Q: A tyrosine at the end of a target helix, flanked by a lysine and a nearby phenylalanine, marks this site. The target is the bacterial MSMEG_0570 family nitrogen starvation response protein, and the binder is a nanobody, numbered sequentially along its chain.

Target: MRFHIRWPDGRAEACYSPSLVIKEHLDVGASYPLADFLARSRTALTIASDRVEAKYGFPCSRALGQLARIEAAARAFSDTPNPCVHVDAFEE

Starting binder: QVQLQESGGGLVQAGGSLRLSCAASGRSISDYDMGWFRKAPGKEREFVAAIDSITGITYYADSVKGRFAFSRDNAKNTVYLQMNSLKPEDTAVYYCVAIDEDSSFSVETDDGEYWGQGTQVTVSS

Predicted starting complex, target first:
Amino acid sequence: MRFHIRWPDGRAEACYSPSLVIKEHLDVGASYPLADFLARSRTALTIASDRVEAKYGFPCSRALGQLARIEAAARAFSDTPNPCVHVDAFEE
Amino acid sequence: QVQLQESGGGLVQAGGSLRLSCAASGRSISDYDMGWFRKAPGKEREFVAAIDSITGITYYADSVKGRFAFSRDNAKNTVYLQMNSLKPEDTAVYYCVAIDEDSSFSVETDDGEYWGQGTQVTVSS
């Protein structure tokens, strides 16, 4: 499944999750302060990878790779005052 | 849709070896995490071995480490399970699985899971 976000500069991104658990941590139509979005994303994608490992016996490298990409992209906004990330939609 | 066909099962004595094959058609195995599971009568289906399509890292259940070897041949669109030092407790139906984590996959559903029909491995004492 995917969660569609919008970065503080207006750029859209389709983010990957191997689990529906992201829907428990993010709400469609909500805007989050960047730090809060990062904390929610880290928690949800870590749980998602753990669920894949519990079912299939190995971690989800795509989930952990998506988290790394989110954290890397967030560094571009370190000088942005009050940066927010918007959740546009879930794609199932 | 990927389609999977297992082969190479049979009857073997304890300490013997078998090589399972899983031929894929429809899509390339490089697009999937590929794995082997097994089901014995009266037990739940258990993980045996897998390869991560992105990292190429192989994983093994503790019960088979050092005895089983997972490999893939992208040119033949086939994955293999080399089973050595077989024990009676290895007796099961062995299933090949492909997991498409790039689609509408979610771990809470069976969407993006593709299973072969299984091959019987019987290890006599």

How do they meet?

A: The structures and binding effects here all come from computation, not from laboratory measurement. That tyrosine, target Y56, lies against the binder's framework and CDR3, while target F58 meets CDR1, CDR2 and the framework. The long CDR3 also reaches the target's N-terminus, its P18 to L20 stretch, and basic R51, K55 and R62. Each design is compared with the parent, the best so far.

Q: In CDR3, D102 forms a salt bridge with target R62 and a backbone hydrogen bond to target R2. What happens to binding with D102N?

A: Predicted binding increases, and this design becomes the parent. The neutral asparagine gives up both interactions and only grazes target M1 and Y16, so the contacts don't explain the gain.

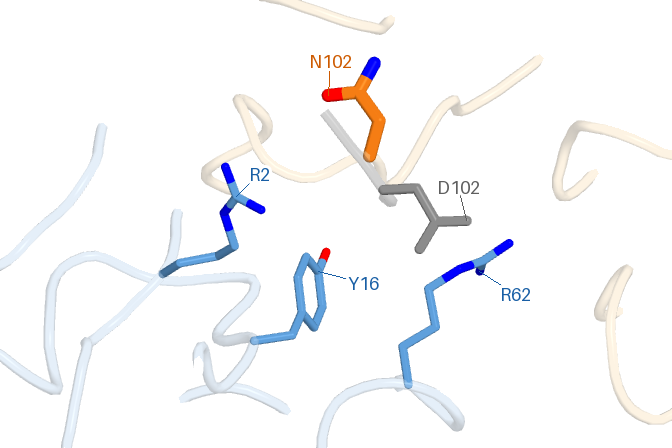
D102N near target R2, Y16 and R62, with the old side chain gray, the new one orange and target residues blue. These views use one predicted model apiece and draw its polar contacts as dashes; the text follows the consensus of the predictions, so the two can differ.

Q: S53 in CDR2 just brushes target R62. Tell me whether S53N affects binding.

A: It doesn't appear to in the predictions, so the parent stays. N53 finds no lasting contact, and the serine probably had little to lose.

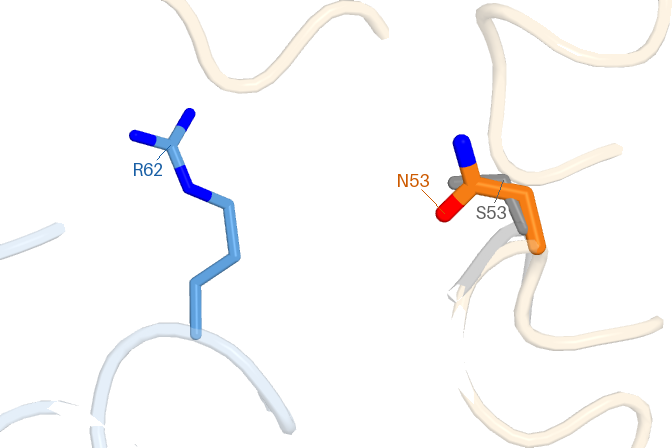
S53N beside target R62.

Q: In CDR3, S103 and F105 both hydrogen-bond to target M1, backbone to backbone. S103 also touches target R2, F105 lies against target P18 and Y56, and D110 pairs with target K55. Is the binder worse after S103R, F105L and D110S?

A: Yes, it is predicted to bind far worse. R103 makes only glancing contacts, L105 keeps the M1 bond but leaves P18 and Y56, and S110 offers K55 a hydrogen bond in place of a salt bridge. Lost aromatic packing and a positive charge near target arginines could both hurt, but their effects can't be separated.

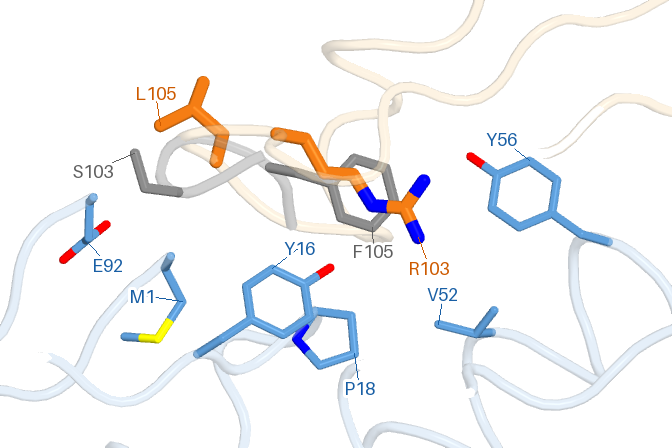
S103R and F105L near target M1, Y16, P18, V52 and Y56, with the old binder laid onto the new pose.

Q: N102 only grazes target M1 and Y16. After N102W, does the binder bind more or less avidly?

A: Less avidly, the predictions suggest. W102 regains the backbone bond to target R2 and rests against target R62. As with aspartate, more contact here brings no predicted benefit, and the reason is unclear.

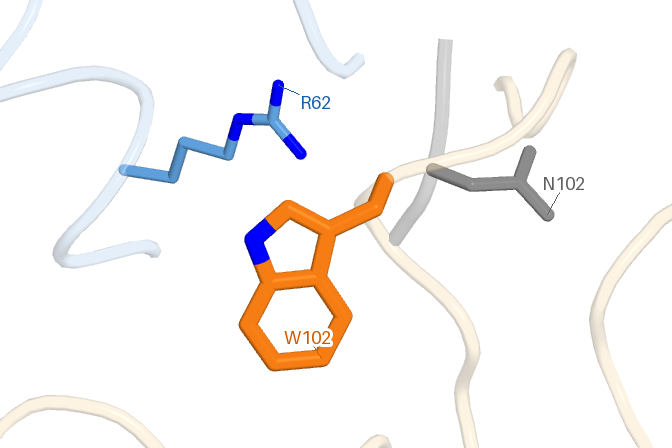
N102W beside target R62.

Q: Y59 in CDR2 covers target F58 and P59, and S106 in CDR3 touches target L20. What happens with Y59E and S106Y?

A: Predicted binding drops sharply. Y106 reaches target M1, L20 and E92, but E59 leaves the interface, and the binder's backbone bonds from E101 to target Y16 and from F105 to target M1 disappear. Uncovering a hydrophobic patch is a plausible cost, though the bulky Y106 may also distort CDR3.

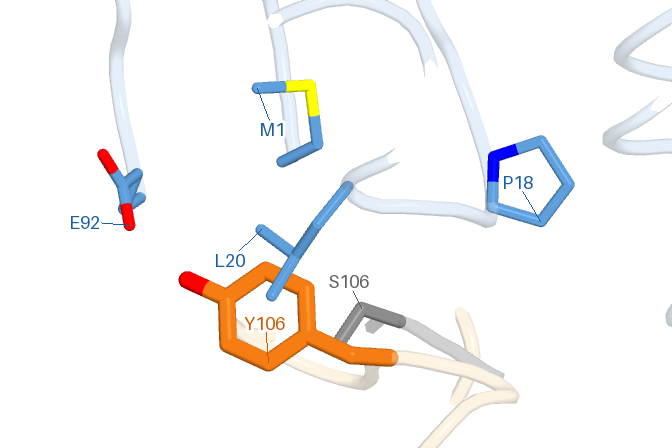
S106Y among target M1, P18, L20 and E92.

Q: E108 in CDR3 touches and hydrogen-bonds to target S19 and L20, and pairs with target R51. Y59 still covers target F58 and P59, and S103 meets target M1 and R2. Do Y59L, S103R and E108H together affect binding?

A: They seem to: predicted binding weakens greatly. The complex can't be modelled reliably, so there are no new contacts to read. Each replacement disturbs a different patch, and none can be singled out.

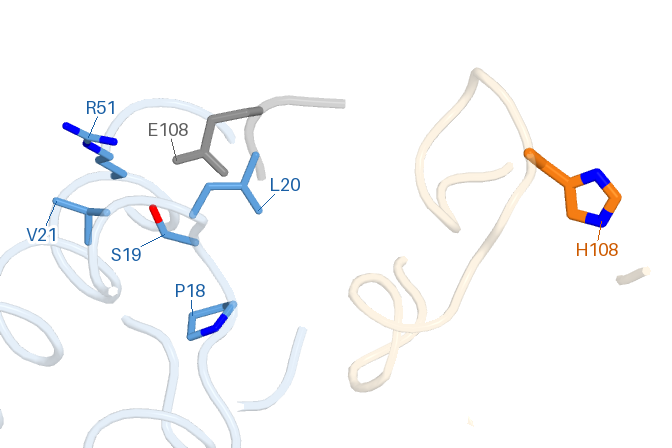
E108H near target S19, L20 and R51, with the variant laid onto the earlier design's pose.

Q: I99, at the start of CDR3, sits against target Y56. Is the binder worse after I99Y?

A: Yes, its predicted binding is worse. Y99 still meets Y56, but binder E101 and T109 lose their backbone bonds to target Y16 and K55. The larger ring may push the loop out of position.

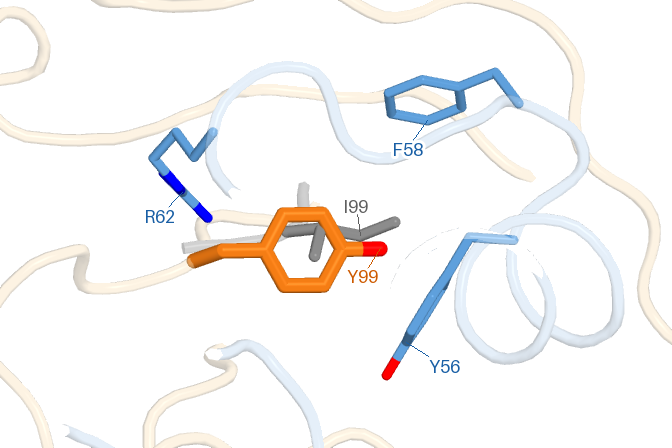
I99Y near target Y56, F58 and R62.

Q: D33 in CDR1 and Y59 both touch target F58. E113 in CDR3 pairs with target K55, and both touches and hydrogen-bonds to target Y56. Is binding more or less avid after D33Q, Y59W and E113R?

A: Much less avid, by prediction, and no dependable arrangement of the two proteins emerges. Arginine could repel K55, but the changes around F58 may matter just as much.

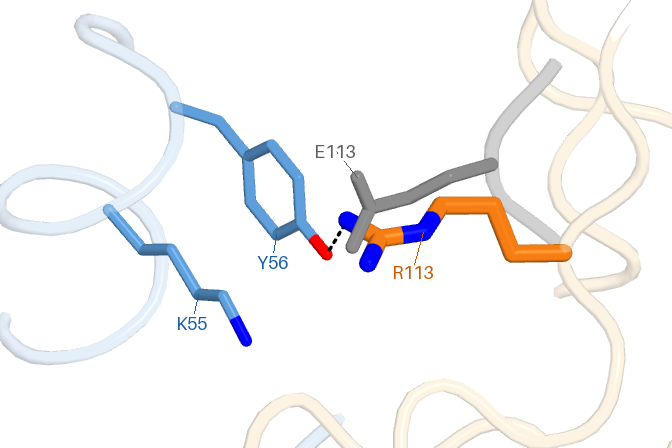
E113R beside target K55 and Y56.

Q: What happens with E108D, which shortens the acid bound to target S19, L20 and R51?

A: Predicted binding decreases greatly. D108 keeps the hydrogen bonds and salt bridge, yet both it and binder S106 lose their packing against L20. Charge alone seems insufficient: glutamate's extra methylene probably lets it reach its partners while the loop stays seated.

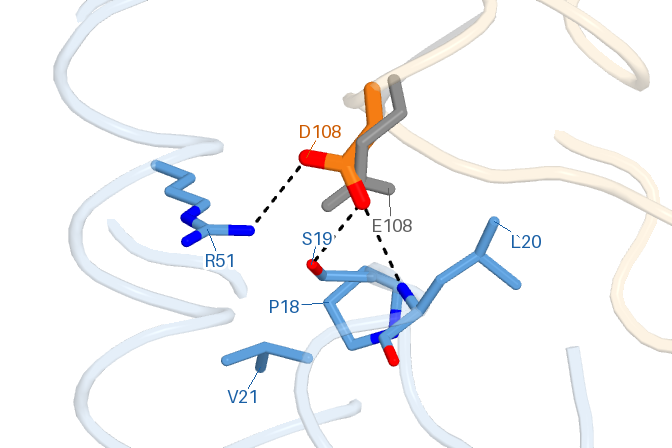
E108D near target S19, L20 and R51.

Q: Tell me whether S53D and E108Y affect binding, with S53 brushing target R62 and E108 holding target S19, L20 and R51.

A: They seem to: predicted binding is far weaker, with no trustworthy model of the complex. Tyrosine can't form the R51 salt bridge, and position 108 is already sensitive to a smaller change. That makes E108Y the likelier cause, though it isn't isolated.

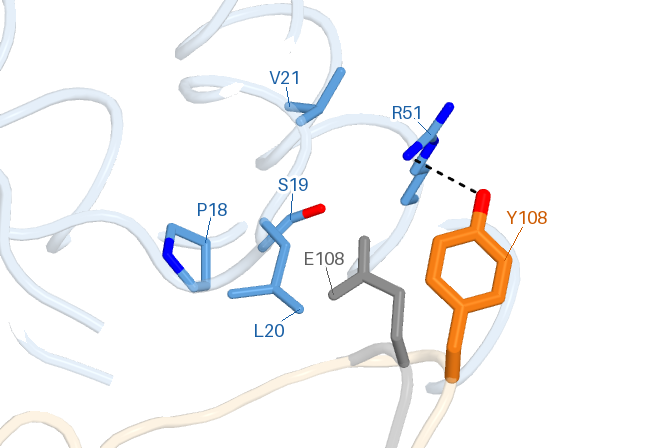
E108Y near target S19, L20 and R51.

Q: D52 in CDR2 hydrogen-bonds to target S61, and N102 grazes target M1 and Y16. Is the binder worse after D52N and N102D?

A: Yes, far worse in the predictions. N52 keeps the S61 bond, and D102 makes only faint contacts. Restoring D102 undoes the earlier gain, and D52N may add to the loss, but the contacts don't show how.

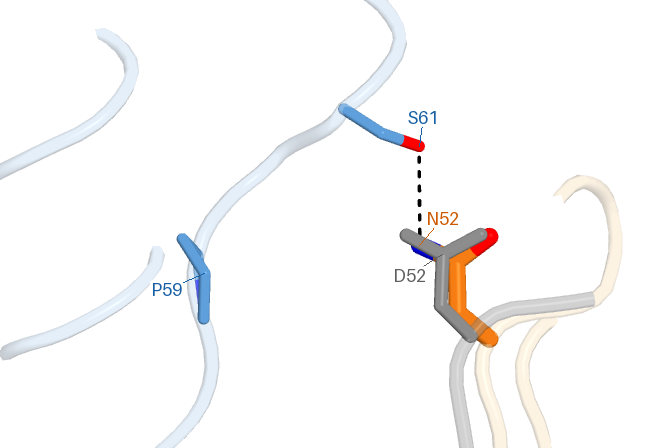
D52N near target P59 and S61.

Q: E101 in CDR3 touches target R62 and bonds through its backbone to target Y16. After E101M, is binding more or less avid?

A: More avid, the predictions suggest, and this becomes the parent. M101 keeps those contacts, adds a backbone bond to R62, and nestles against target V52 and Y56. A flexible, nonpolar side chain probably suits this largely hydrophobic recess better than a charge does.

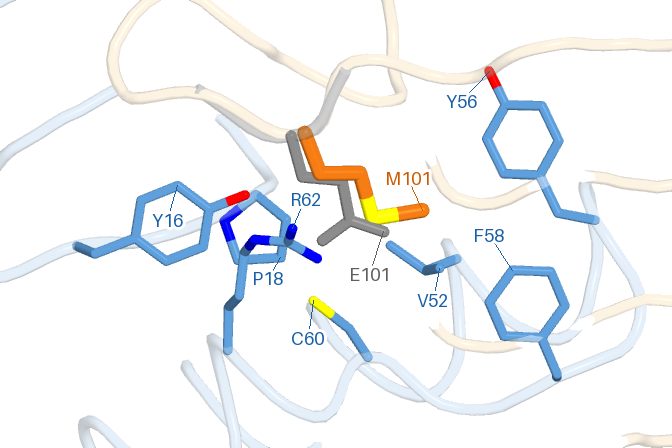
E101M among target Y16, V52, Y56, F58 and R62.

Q: N102 brushes target Y16, T109 in CDR3 has a backbone bond to target K55, and E113 holds both K55 and target Y56. What happens with N102S, T109Q and E113M?

A: Predicted binding decreases. S102 stays peripheral, Q109 turns to target L20, and M113 keeps only its packing against Y56. New backbone bonds form to K55 and Y56, but K55 loses its salt bridges to binder positions 110 and 113. That loss may be the cost, though it can't be pinned on one replacement.

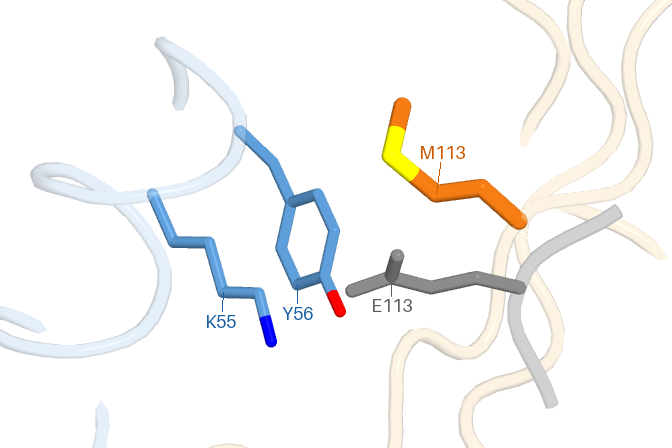
E113M beside target K55 and Y56.

Q: S106 rests against target L20. Tell me whether S106G affects binding.

A: It seems to: predicted binding weakens greatly. G106 merely skims target P18, S19 and L20, and neighbouring binder F105 loses its hold on target M1, P18 and Y56. Glycine's flexibility probably loosens this part of CDR3.

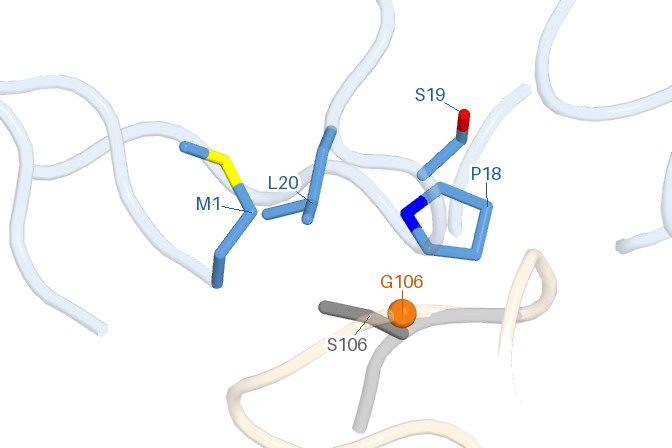
S106G near target M1, P18, S19 and L20.

Q: D52 bonds to target S61, S103 meets target M1 and R2, and S106 touches target L20. Is the binder worse after D52T, S103D and S106L?

A: No, it is predicted to bind better, and all three carry forward. T52 trades the S61 bond for contact with target F58. D103 keeps its backbone bond to M1 and forms salt bridges with R2 and target R62, while L106 spreads over M1, L20 and target S19. An acid between arginines and a leucine among nonpolar side chains both make chemical sense, but the credit belongs to the set.

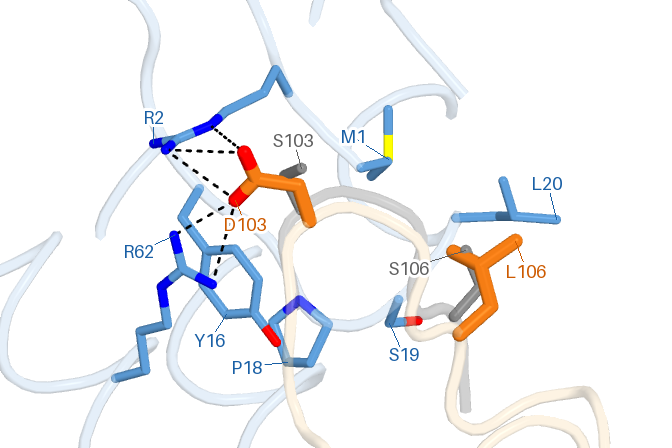
S103D and S106L near target M1, R2, S19, L20 and R62.

Q: I54 in CDR2 leans on target R62. After I54T, is binding more or less avid?

A: Apparently neither; predicted binding looks unchanged, and I54 stays. T54 only brushes target S61, suggesting that the R62 contact contributes little.

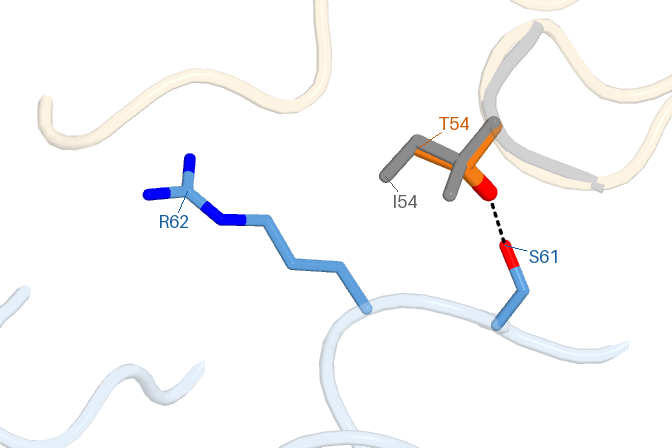
I54T near target S61 and R62.

Q: In this parent, M101 touches target V52, F58 and C60, with backbone bonds to target Y16 and R62. What happens with M101W?

A: Predicted binding decreases. W101 keeps the backbone bonds and gains contacts with target Y56 and S61, but leaves F58. Binder I54 also loses R62, and binder E108 its bond to target L20. The rigid indole may be too large for a recess that methionine fits.

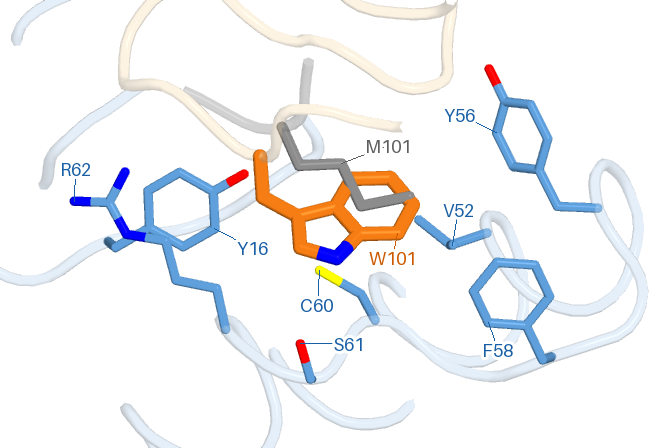
M101W among target Y16, V52, Y56, F58, C60, S61 and R62.

Q: Neither S53 nor G112 in CDR3 keeps steady contact with the target here. Do S53E and G112Y affect binding?

A: They seem to: predicted binding improves, and both carry forward. Neither new residue engages the target, so contacts don't explain it. A steadier CDR3 or a better charge match with the basic site is possible, but speculative.

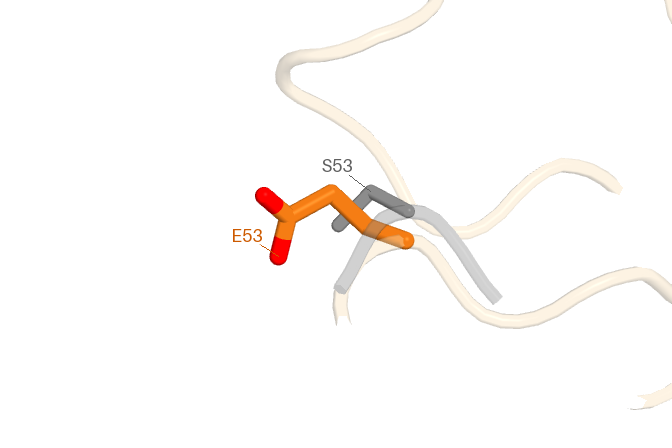
S53E, with no target residue close enough to be drawn.

Q: E113 still pairs with target K55 and holds target Y56. Is the binder worse after E113W?

A: Yes, predicted binding is far worse. W113 still touches and hydrogen-bonds to Y56 but can't form the salt bridge, and binder M101 and E108 lose packing against target F58 and L20. The acid probably matters, which fits the losses in the designs carrying arginine or methionine here.

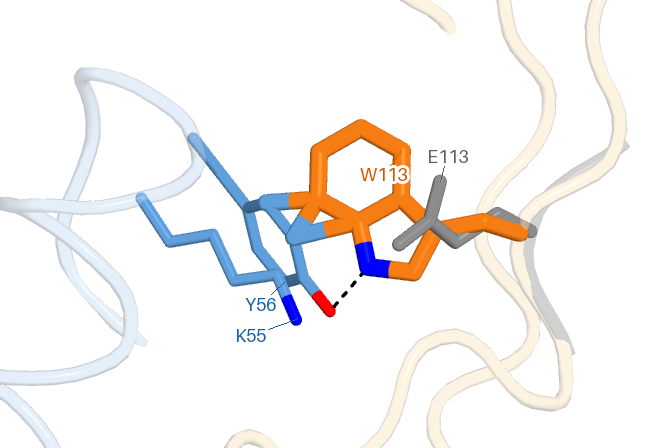
E113W beside target K55 and Y56.

Q: Which design is best overall?

A: The one carrying D52T, S53E, E101M, D102N, S103D, S106L and G112Y. It is predicted to bind far better than the starting binder, and its interface is modelled with confidence.

Final binder: QVQLQESGGGLVQAGGSLRLSCAASGRSISDYDMGWFRKAPGKEREFVAAITEITGITYYADSVKGRFAFSRDNAKNTVYLQMNSLKPEDTAVYYCVAIDMNDSFLVETDDYEYWGQGTQVTVSS

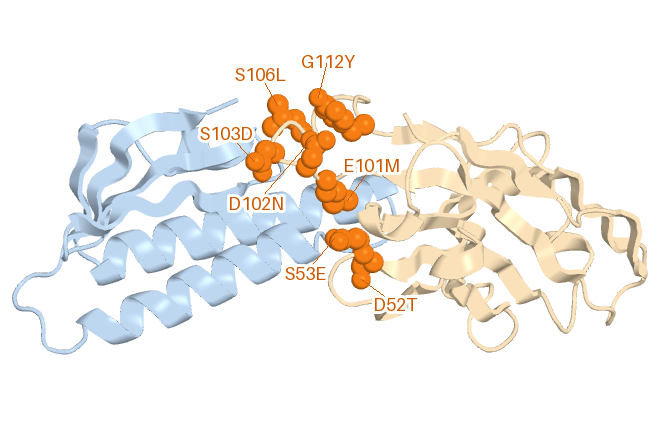
The whole final complex, with the target pale blue, the binder pale orange and side chains that differ from the start as orange spheres.

Q: What does this target want from a binder?

A: The predictions favor nonpolar cover for target V52, Y56 and F58, sized to fit: on the binder, isoleucine over tyrosine at 99, and methionine over glutamate or tryptophan at 101. Binder F37, F47, Y59 and F105 supply aromatic packing, though none is changed alone, and V107 ties the loop to target P18 and K55 through backbone bonds.

Around that core, they favor acids facing the target's basic residues: a full-length glutamate at binder 108 for R51, glutamate at 113 for K55, and, less certainly, D110 for K55 and D103 for R2 and R62. Binder L106 against target M1 and L20, T52 against target F58, and the noncontacting E53 and Y112 are supported only in combination. At binder 102, asparagine is preferred despite touching little, while 54 tolerates threonine.

They disfavor glycine at binder 106, a shorter acid at 108, large rings at 99, 101, 102 or 113, and probably positive charges facing the target's arginines and lysine. Extra contacts seem to help little when the rest of CDR3 loses its grip.